Fitting a minibinder to a MarR family regulator

How can a small protein cover greasy side chains while accommodating the charged ones beside them? That is the problem posed by this largely helical site on a DNA-binding MarR family transcriptional regulator from Micromonospora. All structures and effects on binding described here are computed, and none has been tested experimentally.

Target sequence: MASAGAKDAGEELREQLRDLFKVLRPLRHQVAQGELAALSPGLVGVLSTVEKVSVARAGAGGCHSKDLADRFAVNPSTISRAVGALVRHGLVRREEDPTDKRAHFLTVTDAGRAILATADRWYDEMFRDTLSRWSPDDVTAFIAMLRRFTNELDGYLDRCPARRSCGPESDADAPELTGPELTGPELAALN

Starting binder, 65 residues: MRFSLNFDEKEQERYNRFMEDIFDDDGDGSDEVEDIDFLIFFFGPINFRIARVFIRLFLIFFRDR

Folding the sequences together gives this model.
Amino acid sequence: MASAGAKDAGEELREQLRDLFKVLRPLRHQVAQGELAALSPGLVGVLSTVEKVSVARAGAGGCHSKDLADRFAVNPSTISRAVGALVRHGLVRREEDPTDKRAHFLTVTDAGRAILATADRWYDEMFRDTLSRWSPDDVTAFIAMLRRFTNELDGYLDRCPARRSCGPESDADAPELTGPELTGPELAALN
Amino acid sequence: MRFSLNFDEKEQERYNRFMEDIFDDDGDGSDEVEDIDFLIFFFGPINFRIARVFIRLFLIFFRDR
Repeated sequence: MASAGAKDAGEELREQLRDLFKVLRPLRHQVAQGELAALSPGLVGVLSTVEKVSVARAGAGGCHSKDLADRFAVNPSTISRAVGALVRHGLVRREEDPTDKRAHFLTVTDAGRAILATADRWYDEMFRDTLSRWSPDDVTAFIAMLRRFTNELDGYLDRCPARRSCGPESDADAPELTGPELTGPELAALN
Repeated sequence: MRFSLNFDEKEQERYNRFMEDIFDDDGDGSDEVEDIDFLIFFFGPINFRIARVFIRLFLIFFRDR
């Protein structure tokens, strides 16, 4: 009974996530026509990450390109290109690390914060309109469930720091279409 | 069947190439690159590890469709 229900819920979740991705395309077009049109969306995402890491590492050396490369799971040269673009747009500044003149930390400029404020306004307006007919209790419940989902996915990534130990080979060896997967209860048992 | 979010080695290479194209000013402007670029914008401020998972889900769902 519970196993059959778990399988049905998994298929439904997969379909709902697929539908979510389809909805994101019209949202991309809306962002491309607004105040953020001059900057690629991905660069806004990098800019946001610089700000968050800078806040989190205030007093601990600040945000370095290495921190970004780790978060994006890409080569340092890839991040260096993205940071270079942000610097050329005047949104990020490289500052010398006084303890290592070859190292730089990254700070968001006032212009960069204005871009982030514009992005925040877009998020706020979009969510306000989307949730406008929801009761406050439903909004609260949705936020709590989304936070839990996000935290558990983040925890999964931390428990499997090496890609190969959590990689496709492991999943490819397991039953994929004929039996239940090791999800939910079995992941909890590993904690 | 299907709660797995992990890529095989070929799909991981594809992810790495998309990320390189996204941050290149002269990169390929294909619909897939632009969609992933937007996913970085949309999910990145939350947690980029999570954004990477959703990018992987996107590549699975729309490359096979």

Each variant carries substitutions in the binder and is compared with the baseline, the best design so far. The baseline changes only where stated.

What happens with D25E and P45G, both in loops?

Result: The pair is expected to enhance affinity and becomes the baseline. Binder Glu25 keeps the salt bridge to target Arg88 and also reaches Ala85 and His89, plausibly through its extra length. Binder Gly45 gives up proline's contact with target Ser48 but retains the backbone hydrogen bond to Lys52.

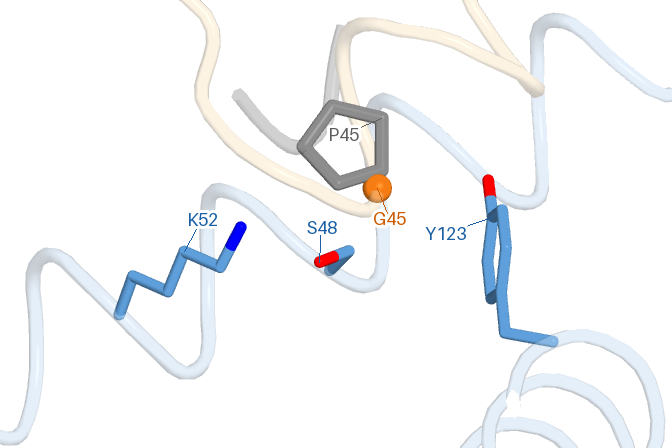
P45G near target Ser48, Lys52 and Tyr123, with the old side chain gray, the new one orange and target residues blue. In every panel, a dashed line is a polar contact in that particular model; some don't hold up in repeat predictions, and the text doesn't count them.

What about D35I in helix 2 with F48E in helix 3?

Result: A large gain in affinity is predicted, making this the baseline. Like the phenylalanine, binder Glu48 touches target Arg71 and Phe72, but it adds salt bridges to Lys52 and Arg71 and a hydrogen bond to Thr49. Binder Ile35 lies against target Arg25, giving up aspartate's salt bridges. Charge matching at 48 may help, though the pose also shifts.

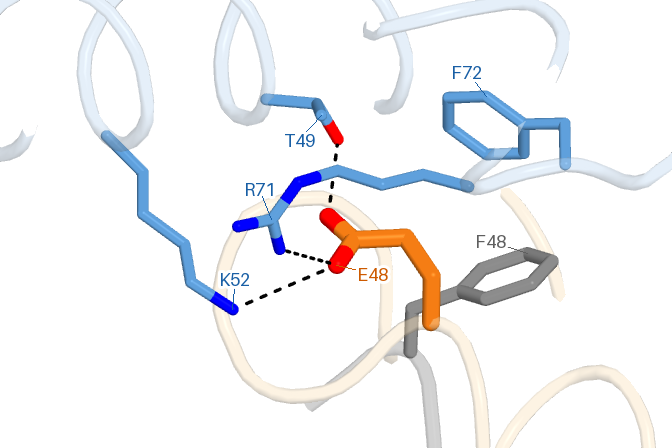
F48E with target Thr49, Lys52, Arg71 and Phe72.

How do D31W and F62R fare?

Result: Predicted affinity is about the same. In a shifted pose, binder Trp31 touches target Arg25 without the former salt bridge, and Arg62 loses phenylalanine's contacts with target Arg14, Arg18 and Phe21. A new salt bridge from binder Asp64 to target Arg14 may compensate.

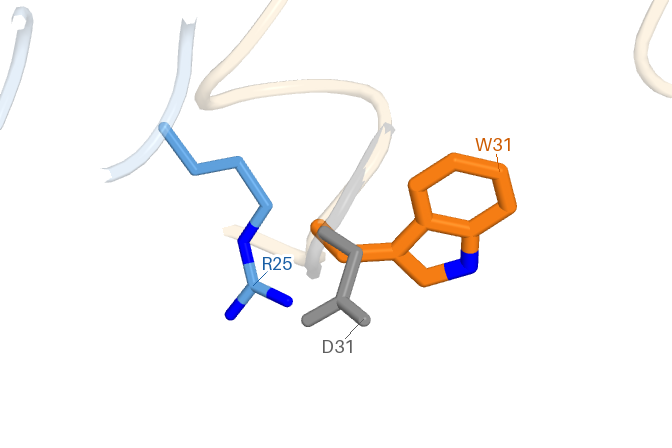
D31W beside target Arg25.

What follows from E25F and F58L?

Result: They are expected to reduce affinity sharply. The pose moves, and binder residue 25 leaves target Leu43 and His89 for Arg28. Binder Leu58 still meets target Phe21, with a smaller side chain. Either substitution could be responsible.

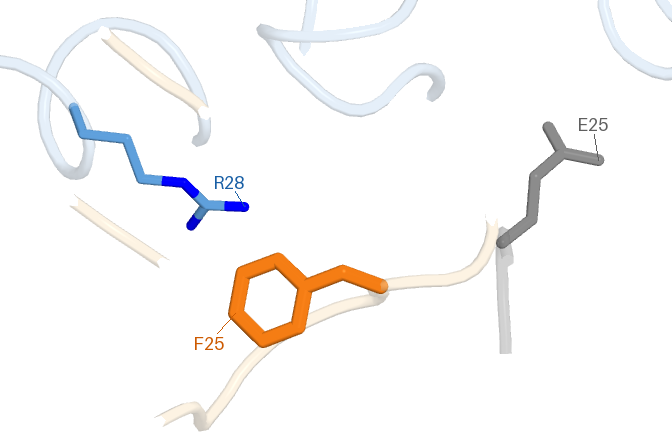
E25F near target Arg28, with the old binder laid onto the new pose.

What do N16S in helix 1 and F41L in helix 2 do?

Result: Modelled affinity falls steeply. Binder Asn16 had only grazed the target, and serine makes no lasting contact. Binder Phe41 filled a hydrophobic pocket, where leucine keeps target Val31, Pro41 and Val44 but loses Leu36, Ala119 and Trp122. An underfilled pocket is the likelier cause.

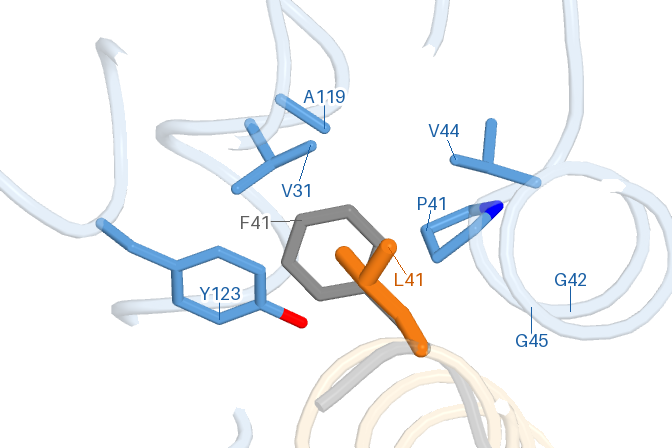
F41L among target Val31, Pro41, Val44, Ala119 and Tyr123.

How does the binder respond to F38T and R49K?

Result: This variant is expected to reduce affinity. Binder Phe38 spanned target Leu24, Leu27, Arg28 and Trp122, whereas the small, polar threonine reaches only Leu24. Binder Lys49 trades salt bridges with target Asp154 and Asp158 for a hydrogen bond to Asn151. Lost hydrophobic coverage is a plausible explanation.

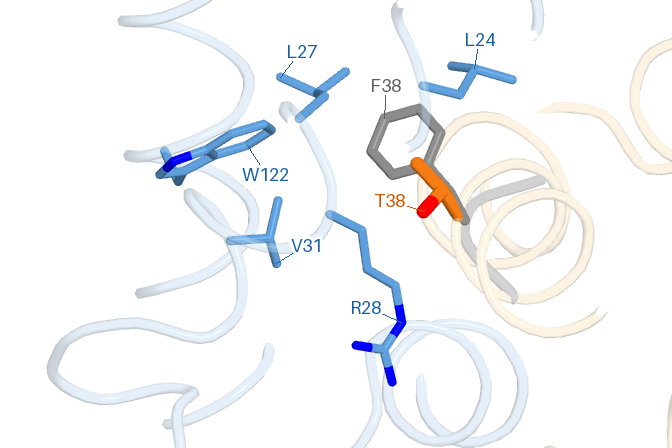
F38T with target Leu24, Leu27, Arg28, Val31 and Trp122.

What about F61Q and F62V, near the binder's C-terminus?

Result: Weaker binding is predicted. Binder residue 61 moves from target Pro180 to Arg18 and Phe21, while Val62 loses the ring's contacts with Arg14, Arg18 and Phe21. Since replacing Phe62 was tolerated earlier, polar Gln61 may be the poorer fit.

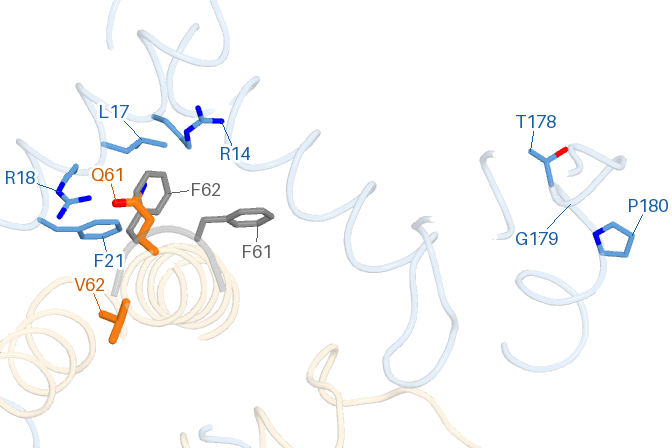
F61Q and F62V with target Arg14, Leu17, Arg18, Phe21 and Pro180.

What comes of the loop substitutions L5W and I46R?

Result: Together they are expected to enhance affinity, and they join the baseline. Binder Trp5 keeps leucine's contact with target Ala73, adds Phe72 and hydrogen bonds to the Arg71 backbone. Binder Arg46 exchanges a backbone hydrogen bond to target Lys52 for a salt bridge to Asp120. Both the broader ring and the charge pairing could contribute.

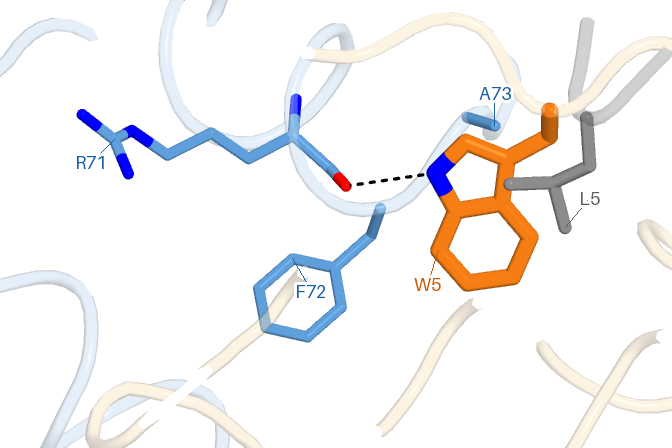
L5W beside target Arg71, Phe72 and Ala73.

Do M1S and G44A matter?

Result: Little change in affinity is expected. Binder Ser1 loses methionine's contact with target Asp158. Binder Ala44 rests against target Gly45 and Phe72, where glycine only skimmed the surface, so a methyl group appears to fit.

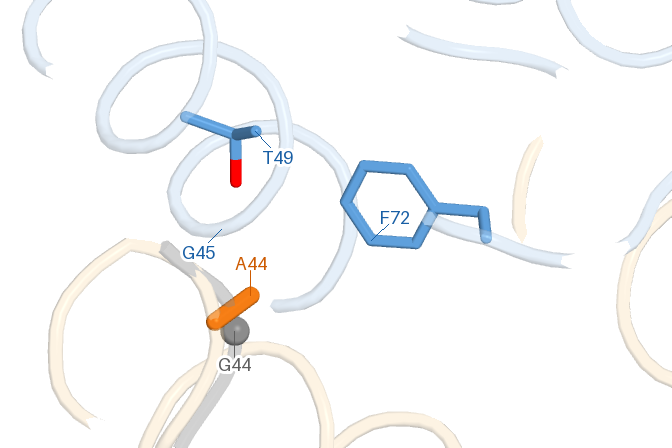
G44A with target Gly45, Thr49 and Phe72.

What happens when F7R accompanies F41L?

Result: A large loss of affinity is predicted, though no reliable bound arrangement emerges, so new contacts cannot be read. Binder Phe7 had no stable target contact, while Phe41 occupied the pocket. The recurrence of F41L strengthens suspicion of it without isolating it.

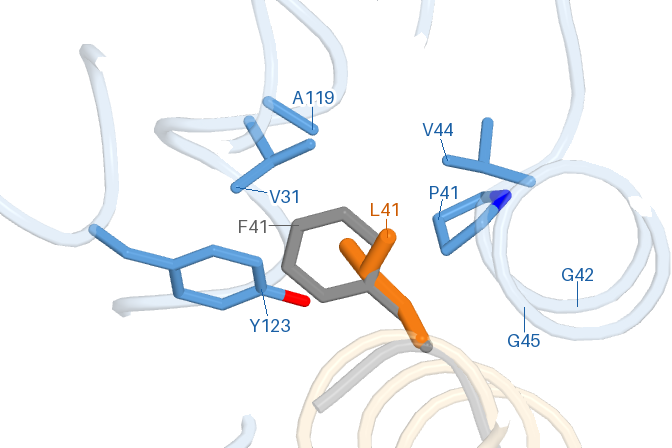
F41L with target Val31, Pro41, Val44, Ala119 and Tyr123.

How do F38R and I40Y, both in helix 2, compare?

Result: They are expected to reduce affinity greatly. The pose shifts, with binder Arg38 losing target Trp122 and Tyr40 keeping Phe72 but losing Gly42. A positive charge amid target Leu24, Leu27 and Arg28 seems unsuitable, and tyrosine's bulk may also interfere.

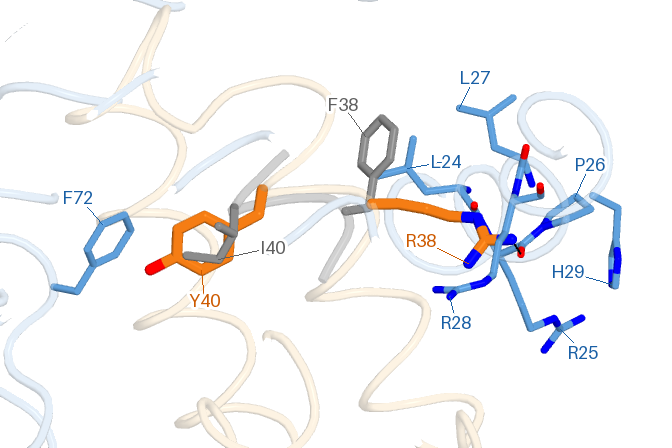
F38R and I40Y near target Leu24, Leu27, Arg28 and Phe72.

What is the effect of G29L, D31P, A51L and F61L?

Result: Predicted affinity rises, and all four enter the baseline. Binder Leu61 nestles against target Arg14, Leu17, Arg18 and Phe21, where phenylalanine had no lasting contact in the preceding baseline. Binder Leu51 newly reaches target Phe72, Leu29 brushes Arg28, and Pro31 touches Arg25 without aspartate's salt bridge. Added hydrophobic contact may explain the gain.

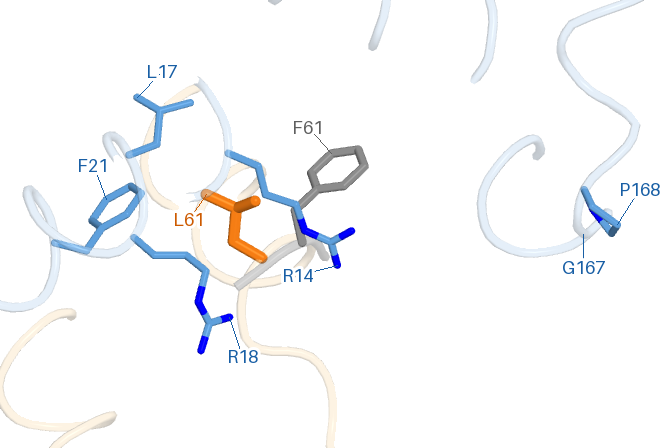
F61L with target Arg14, Leu17, Arg18 and Phe21.

What about P31K and R49S?

Result: Affinity is expected to hold steady. Binder Lys31 touches target Arg25 as proline did. Binder Ser49 loses arginine's bonds to target Asn151 and Asp154, which therefore seem dispensable. This also points toward F38T as the problem in the earlier pairing with R49K.

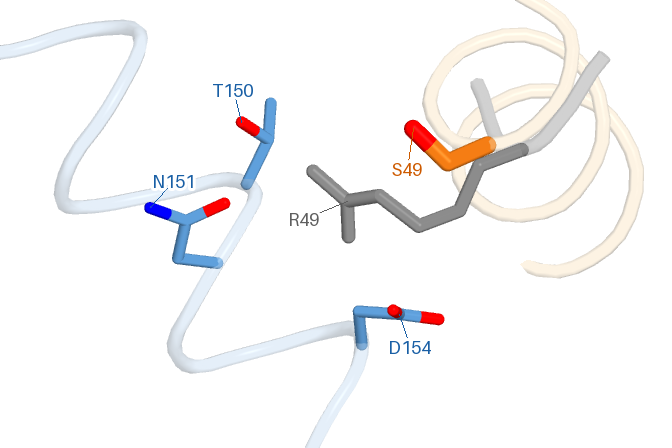
R49S near target Thr150, Asn151 and Asp154.

How do F7L, D37E, L51K and I60M fare?

Result: Modelled affinity hardly moves. Binder Glu37 preserves the salt bridge to target Arg28 and the hydrogen bond to the Gly42 backbone. Binder Lys51 swaps contact with target Phe72 for a hydrogen bond to the Arg71 backbone. Binder positions 7 and 60 still make little or no contact.

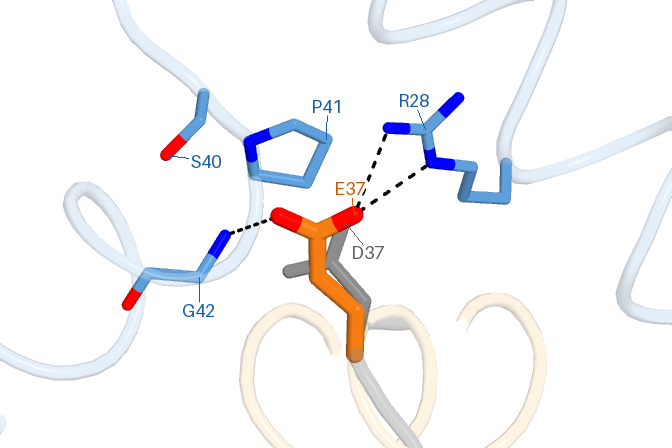
D37E with target Arg28, Ser40, Pro41 and Gly42.

What do N6Y, D8S, L29D and G45L do in the loops?

Result: The combination is expected to reduce affinity. Binder Tyr6 loses asparagine's hydrogen bond to the target Leu157 backbone, and Ser8 merely grazes Ala162. Binder Asp29 gains a salt bridge to target Arg28, while Leu45 adds bulk against Thr49, Arg71 and Phe72. These contacts do not clearly explain the decline.

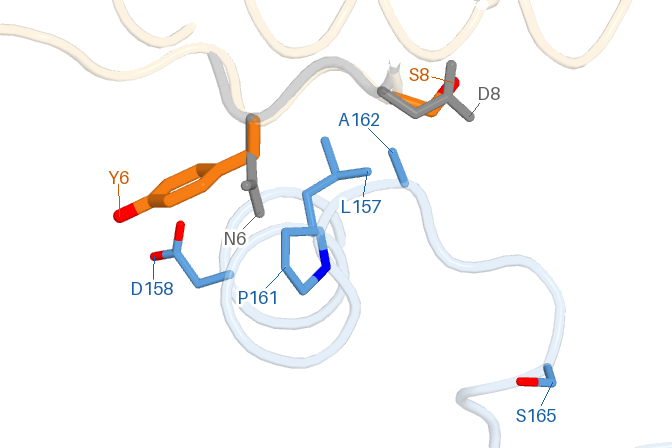
N6Y and D8S near target Leu157, Asp158, Pro161 and Ala162.

Does pairing E20D with D37E make a difference?

Result: No appreciable change in affinity is predicted. Binder Asp20 keeps the hydrogen bond to target Thr78 and adds a salt bridge to Arg81, while Glu37 again preserves aspartate's bonds. Binder Glu25 loses target Leu43 and His89, suggesting those contacts are not essential.

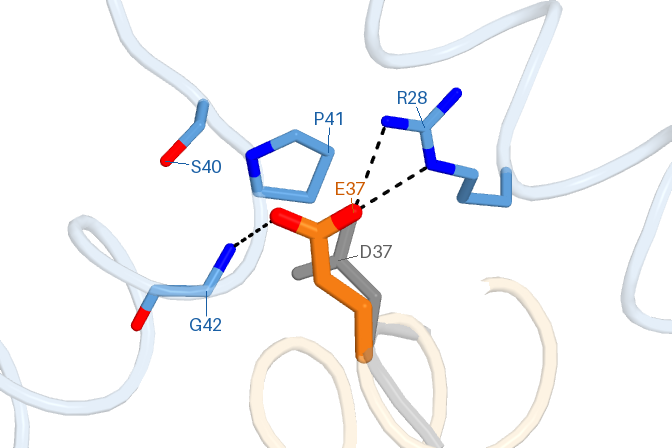
D37E beside target Arg28, Pro41 and Gly42.

What follows from W5S, E11Y, R49T and F62D?

Result: Expected affinity stays about level. Binder Ser5 loses target Phe72 and Ala73, Asp62 loses Arg18, Phe21 and Lys22, and Thr49 only brushes the Asp154 region. Binder position 11 remains out of contact. New contacts from binder Met1 and Ile50 may compensate, but the tolerance is largely unexplained.

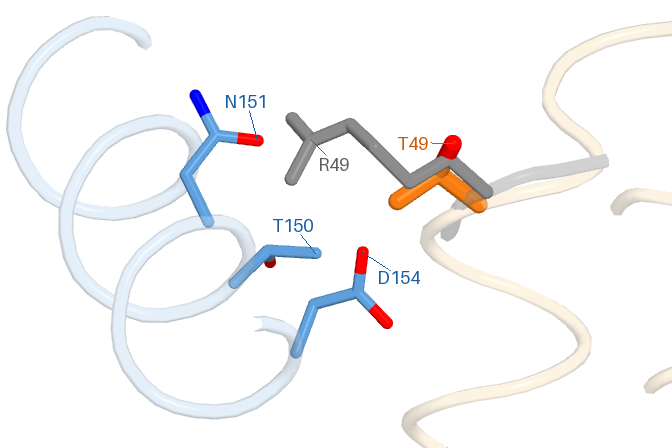
R49T with target Thr150, Asn151 and Asp154.

The best design combines D25E, P45G, D35I, F48E, L5W, I46R, G29L, D31P, A51L and F61L. It has a confidently modelled interface and is predicted to bind far more strongly than the starting binder.

Final sequence: MRFSWNFDEKEQERYNRFMEDIFDEDGDLSPEVEIIDFLIFFFGGRNERILRVFIRLFLILFRDR

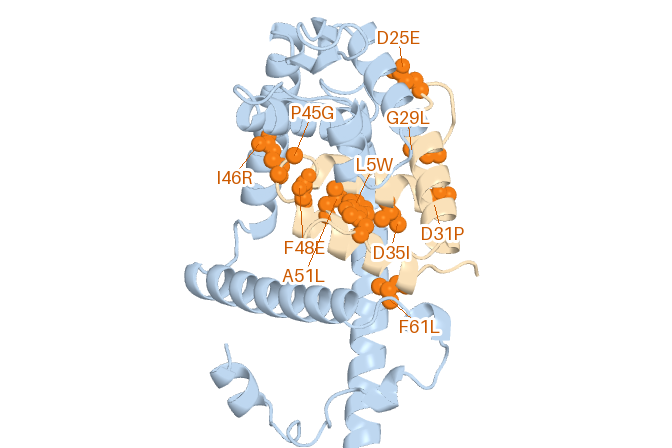
The final complex, with the target pale blue, the binder pale orange and side chains that differ from the start as orange spheres.

What does this target want? The predictions favor large aromatic side chains at binder positions 38 and 41, covering the hydrophobic surface around target Leu24, Val31 and Trp122. They also favor nonpolar residues around target Phe21, including binder Leu57, Phe58 and Leu61. Around that core, the favored design matches charges: binder Glu48 with target Arg71, Glu25 with Arg88, an acid at 37 with Arg28, and Arg46 with Asp120. Because substitutions came in groups, these individual roles remain inferences.

Binder positions 5, 31, 49 and 62 appear tolerant. The predictions argue against shrinking Phe41 or making position 38 small or charged and, less firmly, against an aromatic residue at 25, a polar one at 61 or bulk at 45.